# Reading a nanobody interface, one swap at a time

How does a binder hold a surface that offers mostly small, greasy side chains and very few polar groups? Grease wants to be covered by side chains of the right size, while the exposed protein backbone wants hydrogen-bonding partners. A good binder has to satisfy both at once.

The target is an antibiotic biosynthesis monooxygenase from Actinomycetota, possibly one domain of a longer protein. The binder is a nanobody, a single antibody domain that makes contact mainly through three loops, CDR1, CDR2 and CDR3. Residues are numbered sequentially along each chain as shown.

Target sequence: MHTVIVTLKAQPGKGQVIVDALAASLPDTRAYAGCKLVETYVDEDDPDTIILWEKWDERASQGTYMAWRGTQTPSPELAGALAAAPTFVHYTLKPGV

Starting nanobody: EVQLVESGGGLVQAGGSLRLSCAASGFISDRDQLYWYRQAPGKEREWVAAIIGERMKFYADSVKGRFTISRDNSKNTVYLQMNSLKPEDTAVYYCNVDPYESEDPDDDYWGQGTQVTVSS

The two are predicted to dock like this:
């Protein structure tokens, strides 16, 4: 099981635009081979900071998804609402901590 | 290790166009995150554009509709097409690669930059 945290920084006041665009696009992500979980979180102190908490069966599955996503036209609403480049951070689970 | 060399900068009149190139040594994959940043004198480095794959493109608000990021995997090169240039676009432009296969957060790569100067 592999974890990815994606951070999306919205332009001031556009956090909800990103959330709405994700609601439209994340069903396809959840259906992709190897995807086990995608959850969207909004920073309680900054509604323009959104993270995705992703679980994949393995890192390579998420990599294959990203290559496929790179061949698709992104949501204009999502792309238009960002203030910064999206970041992707890969994590190792530490069992028993 | 990836080495990055930017080119295509120069002096251009306002309203003009330039195309920046970023040639990478070594392989850049469809999963790598590729960026353009810029830094004007006395200012912090700011994000301009990002591309993941061929079609996942993102732009800073200040450049939307004027700049287009693209890549050519056969040439291992990232481009920034800059149209309708304004004096405020004057900066050193940097290419950045954040490799997907790296687990080290310090393992991203930067070029040395190319100067863009837009005269009024």
């Amino acid at each position: 099981m592999h974890t990815v945290i994606v951070t999306l920084k919205a332009q001031p006041g556009k956090g909800q635009v990103i959330v709405d665009a994700l609601a439209a696009s994340l069903p396809d992500t959840r259906a992709y081979a190897g995807c086990k979980l995608v959850e969207t979180y909004v920073d309680e102190d900054d509604p323009d900071t959104i993270i995705l908490w992703e679980k994949w069966d393995e890192r390579a599955s998420q990599g294959t998804y990203m290559a496929w996503r790179g061949t698709q036209t992104p949501s204009p609403e999502l792309a238009g609402a960002l203030a910064a480049a999206p970041t992707f951070v890969h994590y190792t689970l530490k069992p028993g901590v | 290790e990836v080495q990055l060399v930017e080119s295509g900068g120069g002096l251009v009149q306002a309203g003009g166009s330039l195309r920046l190139s970023c040639a990478a040594s070594g392989f850049i994959s469809d999963r790598d995150q590729l960026y353009w940043y810029r830094q004007a004198p006395g200012k912090e480095r700011e994000w301009v554009a990002a591309i993941i794959g061929e079609r996942m493109k993102f732009y800073a608000d200040s450049v939307k509709g004027r700049f287009t990021i693209s890549r050519d995997n056969s040439k291992n090169t990232v481009y920034l097409q800059m149209n309708s240039l304004k004096p405020e676009d004057t900066a050193v432009y940097y290419c950045n690669v954040d490799p997907y296969e790296s687990e080290d957060p310090d393992d991203d790569y930067w070029g040395q930059g190319t100067q863009v100067t837009v005269s009024s």

On the target, the site combines helix residues such as R59, G63, M66, R69, G70 and A79 with strand residues F88, V89 and H90. Between them run loops rich in alanine and proline, including P74, L82, A85 and P86. Alanine, glycine and proline have no side-chain groups for hydrogen bonding, so their backbone matters.

Everything here, structures and outcomes alike, is computed rather than measured in a laboratory. Each design is compared with the baseline, meaning the best design so far. Try to answer each question before reading on.

## I52F and M56Y

What do I52F and M56Y, both in the binder's CDR2, do to predicted binding?

Result: They strengthen it by a large margin, and this design becomes the baseline.

The starting nanobody has no reliably predicted placement on the target, so there are no old contacts to compare. In the new model, F52 lies against target residues M66, P86 and F88. Y56 covers R69, G70, T73 and P74, and its backbone pairs with that of Q72. Two aromatic rings probably suit this greasy surface better than the smaller, non-aromatic originals, though the swaps are not separated.

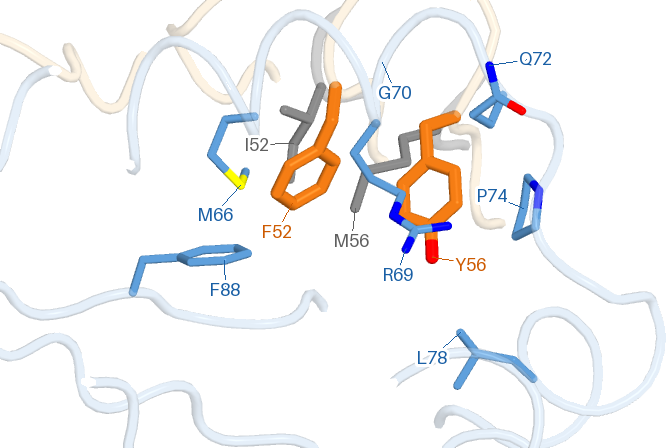
Close-up of M56Y and I52F, with the old side chains in gray, the new ones in orange and target residues M66, R69, G70, Q72, P74, L78 and F88 in blue. In every panel, a dashed line is a polar contact in that particular model; the description keeps to bonds found in a majority of the models.

## F58W

Pick the right word for the predicted binding of the F58W design, changed in CDR2: stronger or weaker?

Result: Weaker, and by a large margin. The baseline stays as it was.

In the baseline, F58 nestles among target residues P74, L78, A79, L82 and P86. With W58, the model no longer settles on a dependable placement. Both side chains are aromatic and greasy, so size is the likelier problem: tryptophan is bulkier, and this spot may not have room for it.

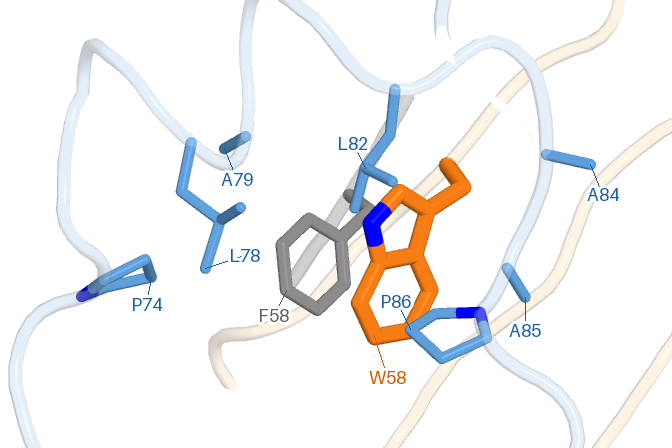
Close-up of F58W, with target residues P74, L78, A79, L82, A84, A85 and P86.

## Q33K

Would you please tell me where the Q33K design, changed in CDR1, stands relative to the baseline in predicted binding?

Result: Ahead of the baseline, by a plain margin. K33 is carried forward.

Q33 rests on the target's F88. K33 keeps that contact, reaches M66 as well, and hydrogen-bonds to Q62. Lysine's longer chain and charged end plausibly let it serve greasy and polar neighbors together. Other contacts shift too: the binder's D98 gains a salt bridge with R59, while Y35 and W47 lose their packing on A85 and A83.

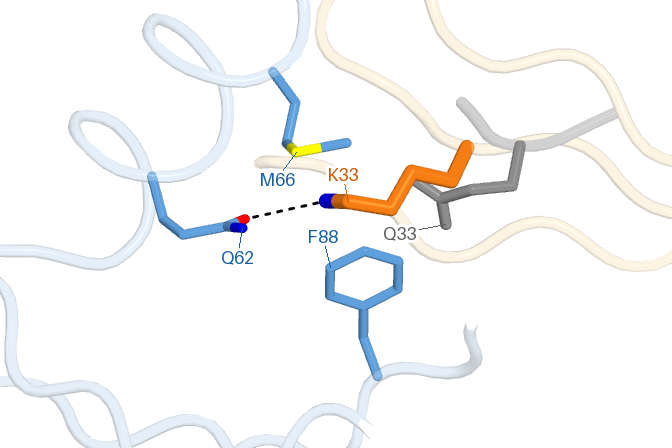
Close-up of Q33K, with target residues Q62, M66 and F88.

## K57A and D106N

I'd be much obliged if you could tell me whether K57A in CDR2, together with D106N in CDR3, improves the predicted affinity of this binder.

Result: No, predicted affinity drops by a plain margin. Neither swap is kept.

Neither original residue has a steady target contact. A57 comes only marginally near P74, but the side chain of N106 hydrogen-bonds to the backbone of H90. Elsewhere, K33 loses its hydrogen bond to Q62 and its packing on M66, which may outweigh that gain. The pair does not reveal which swap is responsible.

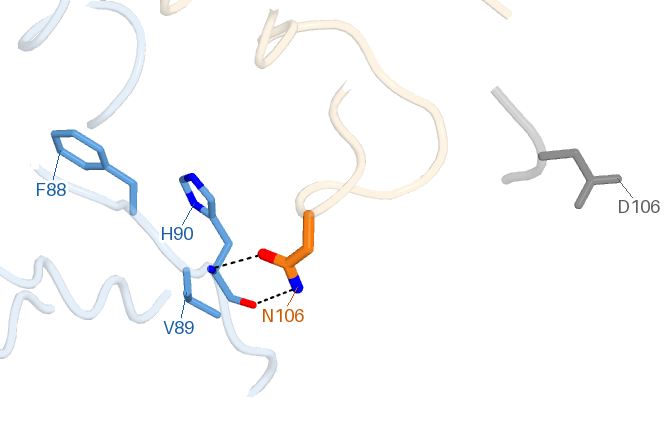
Close-up of D106N, with the old binder laid onto the new pose and target residues F88, V89 and H90.

## Y35R, F52Y and R55K

Do Y35R in CDR1 and F52Y and R55K in CDR2 do anything to predicted binding at all?

Result: Yes, they weaken it by a large margin, and the baseline is unchanged.

Before the swaps, the side chain of Y35 hydrogen-bonds to the backbone of P86, F52 covers M66, P86 and F88, and R55 pairs backbone to backbone with G70. Afterward, no trustworthy placement remains. One possible reason is that Y35R and F52Y bring charge and polarity to a mostly greasy area, but the three swaps cannot be told apart.

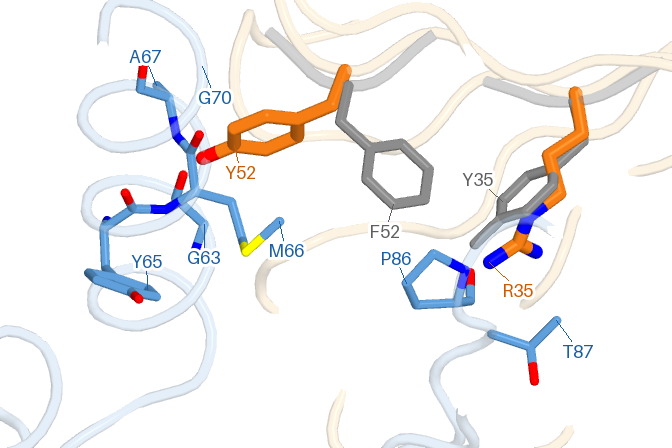
Close-up of F52Y and Y35R, with the variant laid onto the earlier design's pose and target residues G63, Y65, M66, A67, G70, P86 and T87.

## R31I, K33R and E101G

Say whether R31I and K33R in CDR1, with E101G in CDR3, raise predicted binding.

Result: They don't; they lower it by a large margin. The baseline carries on.

R31 had packed on G63 and T64 and hydrogen-bonded to T64. K33 had held Q62, M66 and F88, while E101 only grazed R59 and A60. The altered design has no dependable placement. K33R preserves the positive charge, so loss of charge at position 33 cannot be the explanation; the group leaves the cause open.

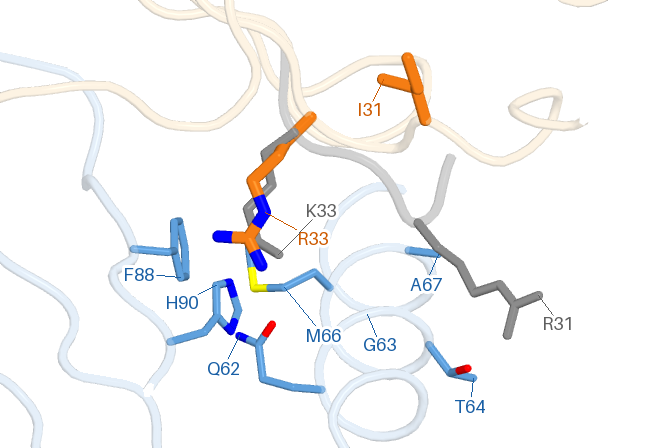
Close-up of K33R and R31I, with the variant laid onto the earlier design's pose and target residues Q62, G63, T64, M66, A67, F88 and H90.

## K33I, R55Q and P99I

What do K33I in CDR1, R55Q in CDR2 and P99I in CDR3 do to predicted binding?

Result: They weaken it by a large margin, so none is adopted.

The baseline has K33 bonded to Q62 and resting on M66 and F88, R55 paired through its backbone with G70, and the backbone of P99 hydrogen-bonded to R59. None of these survives in a confident model. Isoleucine is greasy enough for M66 and F88 but cannot replace lysine's side-chain hydrogen bond, which may be part of the cost.

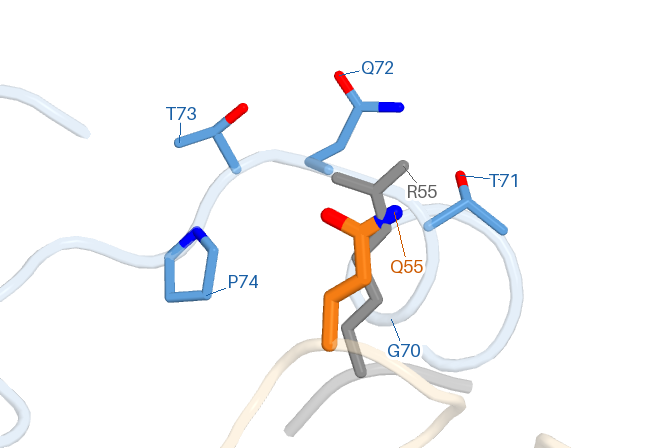
Close-up of R55Q, with target residues G70, T71, Q72, T73 and P74.

## D32E

Pick the right word for the predicted binding of the D32E design, changed in CDR1: stronger or weaker?

Result: Weaker, by a large margin. D32 stays.

This swap keeps the negative charge and merely lengthens the side chain. D32 has no steady contact with the target, yet the model loses its placement once E32 is there. The contacts do not explain why.

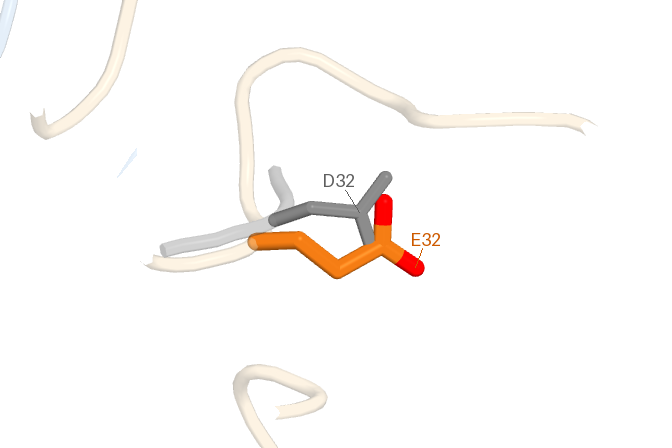
Close-up of D32E, with the variant laid onto the earlier design's pose and no target residue close enough to be drawn.

## F58L, Y100F and D106N

Would you please tell me where the design with F58L in CDR2 and Y100F and D106N in CDR3 stands relative to the baseline in predicted binding?

Result: Ahead of the baseline, by a plain margin. All three swaps are carried forward.

F58 had touched L82, A85 and P86; L58 packs on P74, A79, L82 and P86. Y100 had rested on A60, whereas F100 packs on R59 and G63 and hydrogen-bonds to R59 through its backbone. N106 again bonds to the backbone of H90. K33 loses Q62 and M66, as it did when D106N came with K57A. Leucine may suit position 58 by being greasy but compact, though the trio shares the credit.

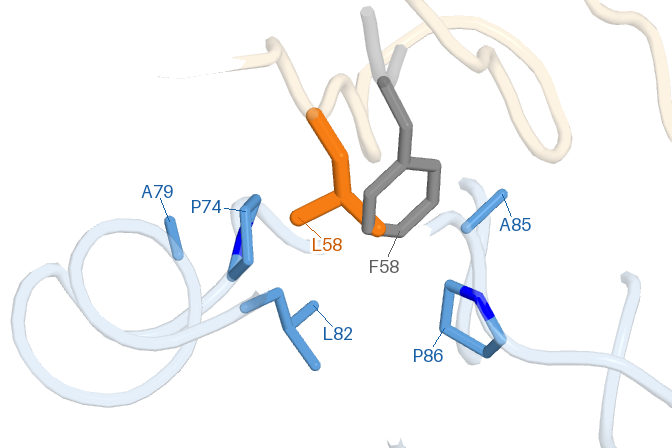
Close-up of F58L, with target residues P74, A79, L82, A85 and P86.

## G53A, E54Y and R55S

I'd be much obliged if you could tell me whether G53A, E54Y and R55S, all in CDR2, improve the predicted affinity of this binder.

Result: No, predicted affinity drops by a large margin, and the baseline holds.

Some contacts actually grow. A53 packs on A67 and G70, and S55 keeps its backbone pairing with G70 while its side chain bonds to that residue's backbone. But Y54 loses the backbone pairing E54 had with G70, S55 gives up packing on T71, and Y56 pairs with G70 instead of Q72. That disturbed backbone pairing probably costs more than the new contacts return.

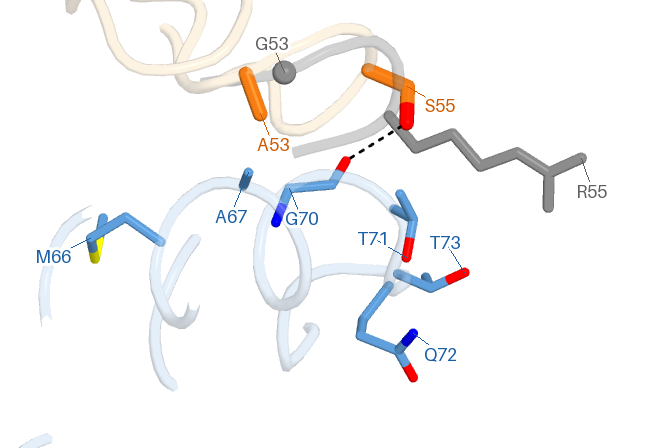
Close-up of R55S and G53A, with target residues M66, A67, G70, T71, Q72 and T73.

## D108T

Does D108T, in CDR3, do anything to predicted binding at all?

Result: Yes, it strengthens it by a plain margin. T108 joins the baseline.

Neither D108 nor T108 has a steady target contact. The visible change is nearby, where N106 now also packs on V89. Replacing a charged residue with a neutral one may help indirectly, but the contacts do not establish how.

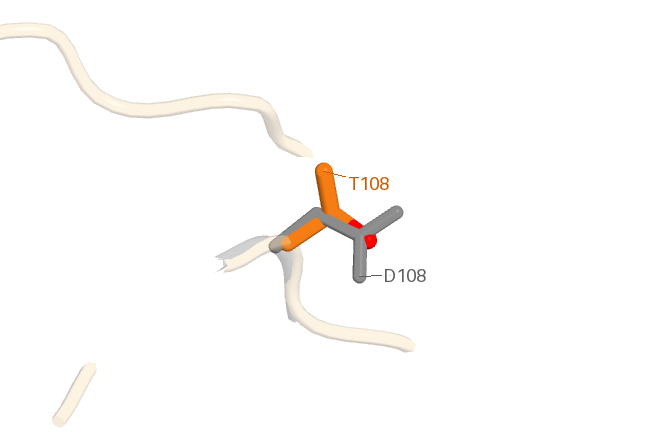
Close-up of D108T, with no target residue close enough to be drawn.

## D107A

Say whether D107A, in CDR3, raises predicted binding.

Result: It doesn't; predicted binding is flat. D107 is retained.

The swap removes a negative charge and most of the side chain, but neither version steadily touches the target. That fits a position with little direct role.

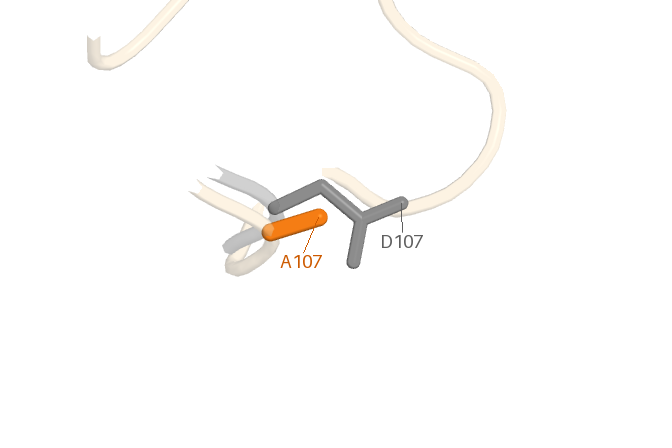
Close-up of D107A, with no target residue close enough to be drawn.

## D32E and P99L

What do D32E in CDR1 and P99L in CDR3 do to predicted binding?

Result: Nothing notable; it holds steady, and the baseline is not replaced.

P99 only brushes R59, and L99 loses even that. Y56 also gives up its packing on G70. E32 still has no steady contact, but this time the placement survives, unlike when D32E was tried alone on an earlier baseline. The effect of that swap therefore seems to depend on its surroundings.

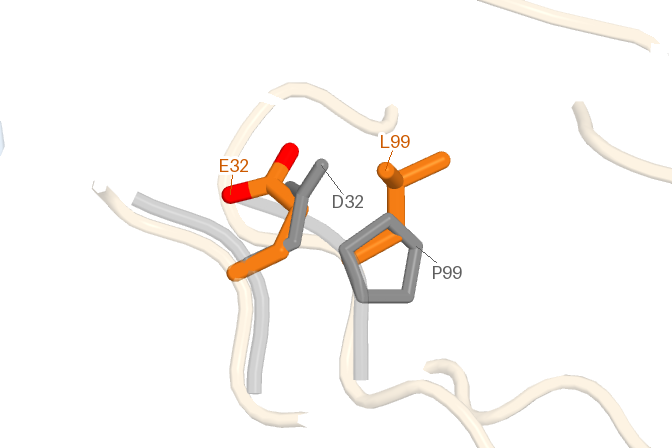
Close-up of P99L and D32E, with no target residue close enough to be drawn.

## S29G, P99L and E103D

Pick the right word for the predicted binding of the design with S29G in CDR1 and P99L and E103D in CDR3: stronger or weaker?

Result: Stronger, by a plain margin. All three swaps enter the baseline.

None of the three positions has more than a glancing target contact, before or after. Nearby, D30 gains packing on A67, while R31 loses its hydrogen bond to T64. E103D keeps its charge, so charge at that position is not the reason. The contacts do not say which swap helps.

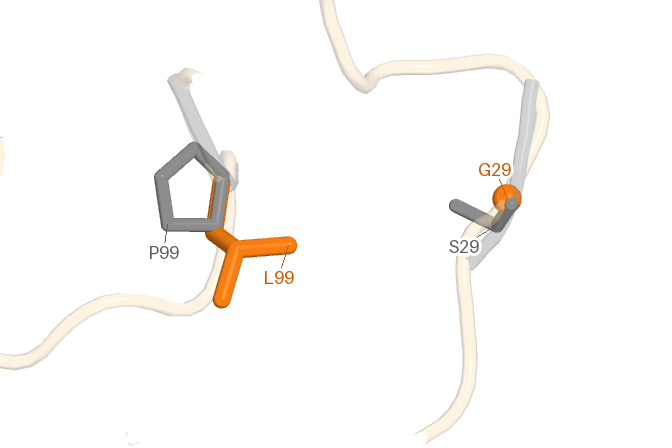
Close-up of P99L and S29G, with no target residue close enough to be drawn.

## Y56K, Y59F and N106Y

Would you please tell me where the design with Y56K and Y59F in CDR2 and N106Y in CDR3 stands relative to the baseline in predicted binding?

Result: Behind the baseline, by a large margin. None is kept.

Y56 had covered R69, G70, T73 and P74 and paired with the backbone of Q72. N106 had packed on V89 and bonded to the backbone of H90, while Y59 only skimmed A79. No reliable placement remains. Y56K removes an aromatic ring and puts positive charge near the target's R69, a plausible but unisolated cause.

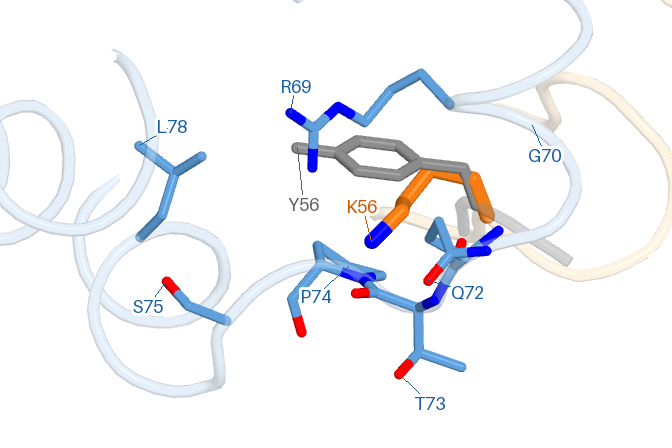
Close-up of Y56K, with the variant laid onto the earlier design's pose and target residues R69, G70, Q72, T73, P74, S75 and L78.

## Y35M, R55K and E101V

I'd be much obliged if you could tell me whether Y35M in CDR1, R55K in CDR2 and E101V in CDR3 improve the predicted affinity of this binder.

Result: No, predicted affinity drops by a large margin. The baseline stands.

Y35 had packed on A85, and R55 had paired with the backbone of G70 while packing on T71. E101 had no steady contact. The new design has no dependable placement. Y35M loses an aromatic ring, which may matter, but R55K changes alongside it and the two cannot be separated.

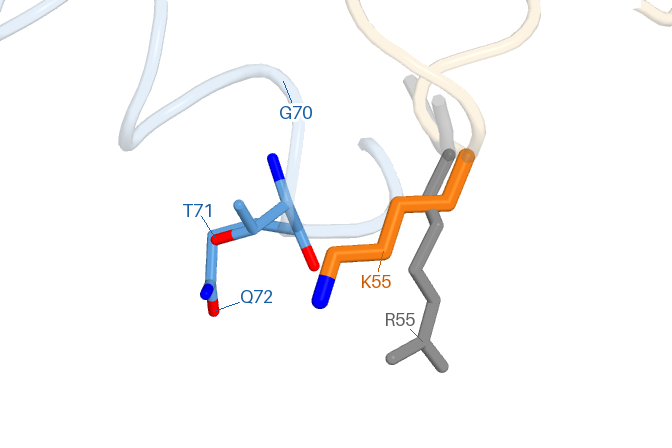
Close-up of R55K, with the variant laid onto the earlier design's pose and target residues G70, T71 and Q72.

## The best design

The overall best is the design reached with S29G, P99L and E103D. It also carries I52F, M56Y, Q33K, F58L, Y100F, D106N and D108T, and is predicted to bind far better than the starting nanobody.

Final nanobody: EVQLVESGGGLVQAGGSLRLSCAASGFIGDRDKLYWYRQAPGKEREWVAAIFGERYKLYADSVKGRFTISRDNSKNTVYLQMNSLKPEDTAVYYCNVDLFESDDPNDTYWGQGTQVTVSS

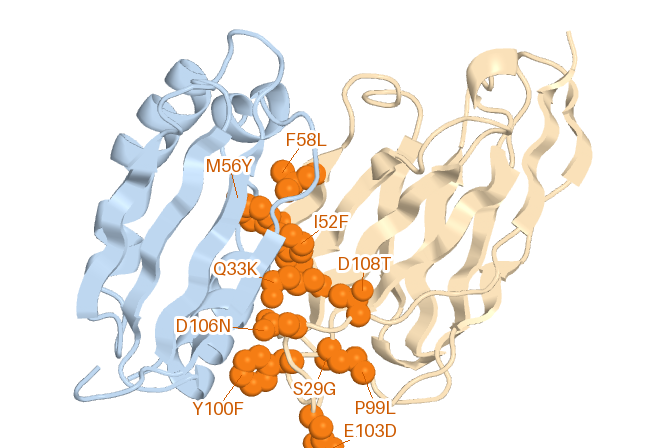
The whole final complex, with the target in pale blue, the binder in pale orange and the side chains that differ from the start as orange spheres.

## What this target wants from a binder

The predictions favor a CDR2 that combines greasy side chains with steady backbone pairing. Position 52 carries an aromatic ring, F52, against the target's P86 and F88. Position 56 carries Y56 over R69, G70, T73 and P74, with its backbone paired to Q72. Position 58 favors a greasy side chain of moderate size among P74, A79, L82 and P86. Tryptophan there, tested alone, is the clearest thing to avoid.

E54 and R55 both pair with the backbone of G70. Every design that replaces R55 fares far worse, but always with other swaps present, so caution is wiser than a rule.

In CDR1, lysine at 33 improves on glutamine by itself and still rests on F88 in the final design. Isoleucine and arginine there appear only in losing groups. Y35, with the framework's W47, covers the alanines at 83 to 85, and swaps at Y35 also appear only in losing groups.

In CDR3, F100 meets R59 and G63, while N106 offers a small polar side chain to the backbone of H90 and packs on V89. D106N appears in both a losing pair and a winning trio, so its own value remains open.

Finally, a residue without target contact is not automatically free to change. D107A makes no difference, D108T helps, and D32E is harmful in one setting and harmless in another. The predictions favor protecting the CDR2 core first, then testing such outlying positions one at a time.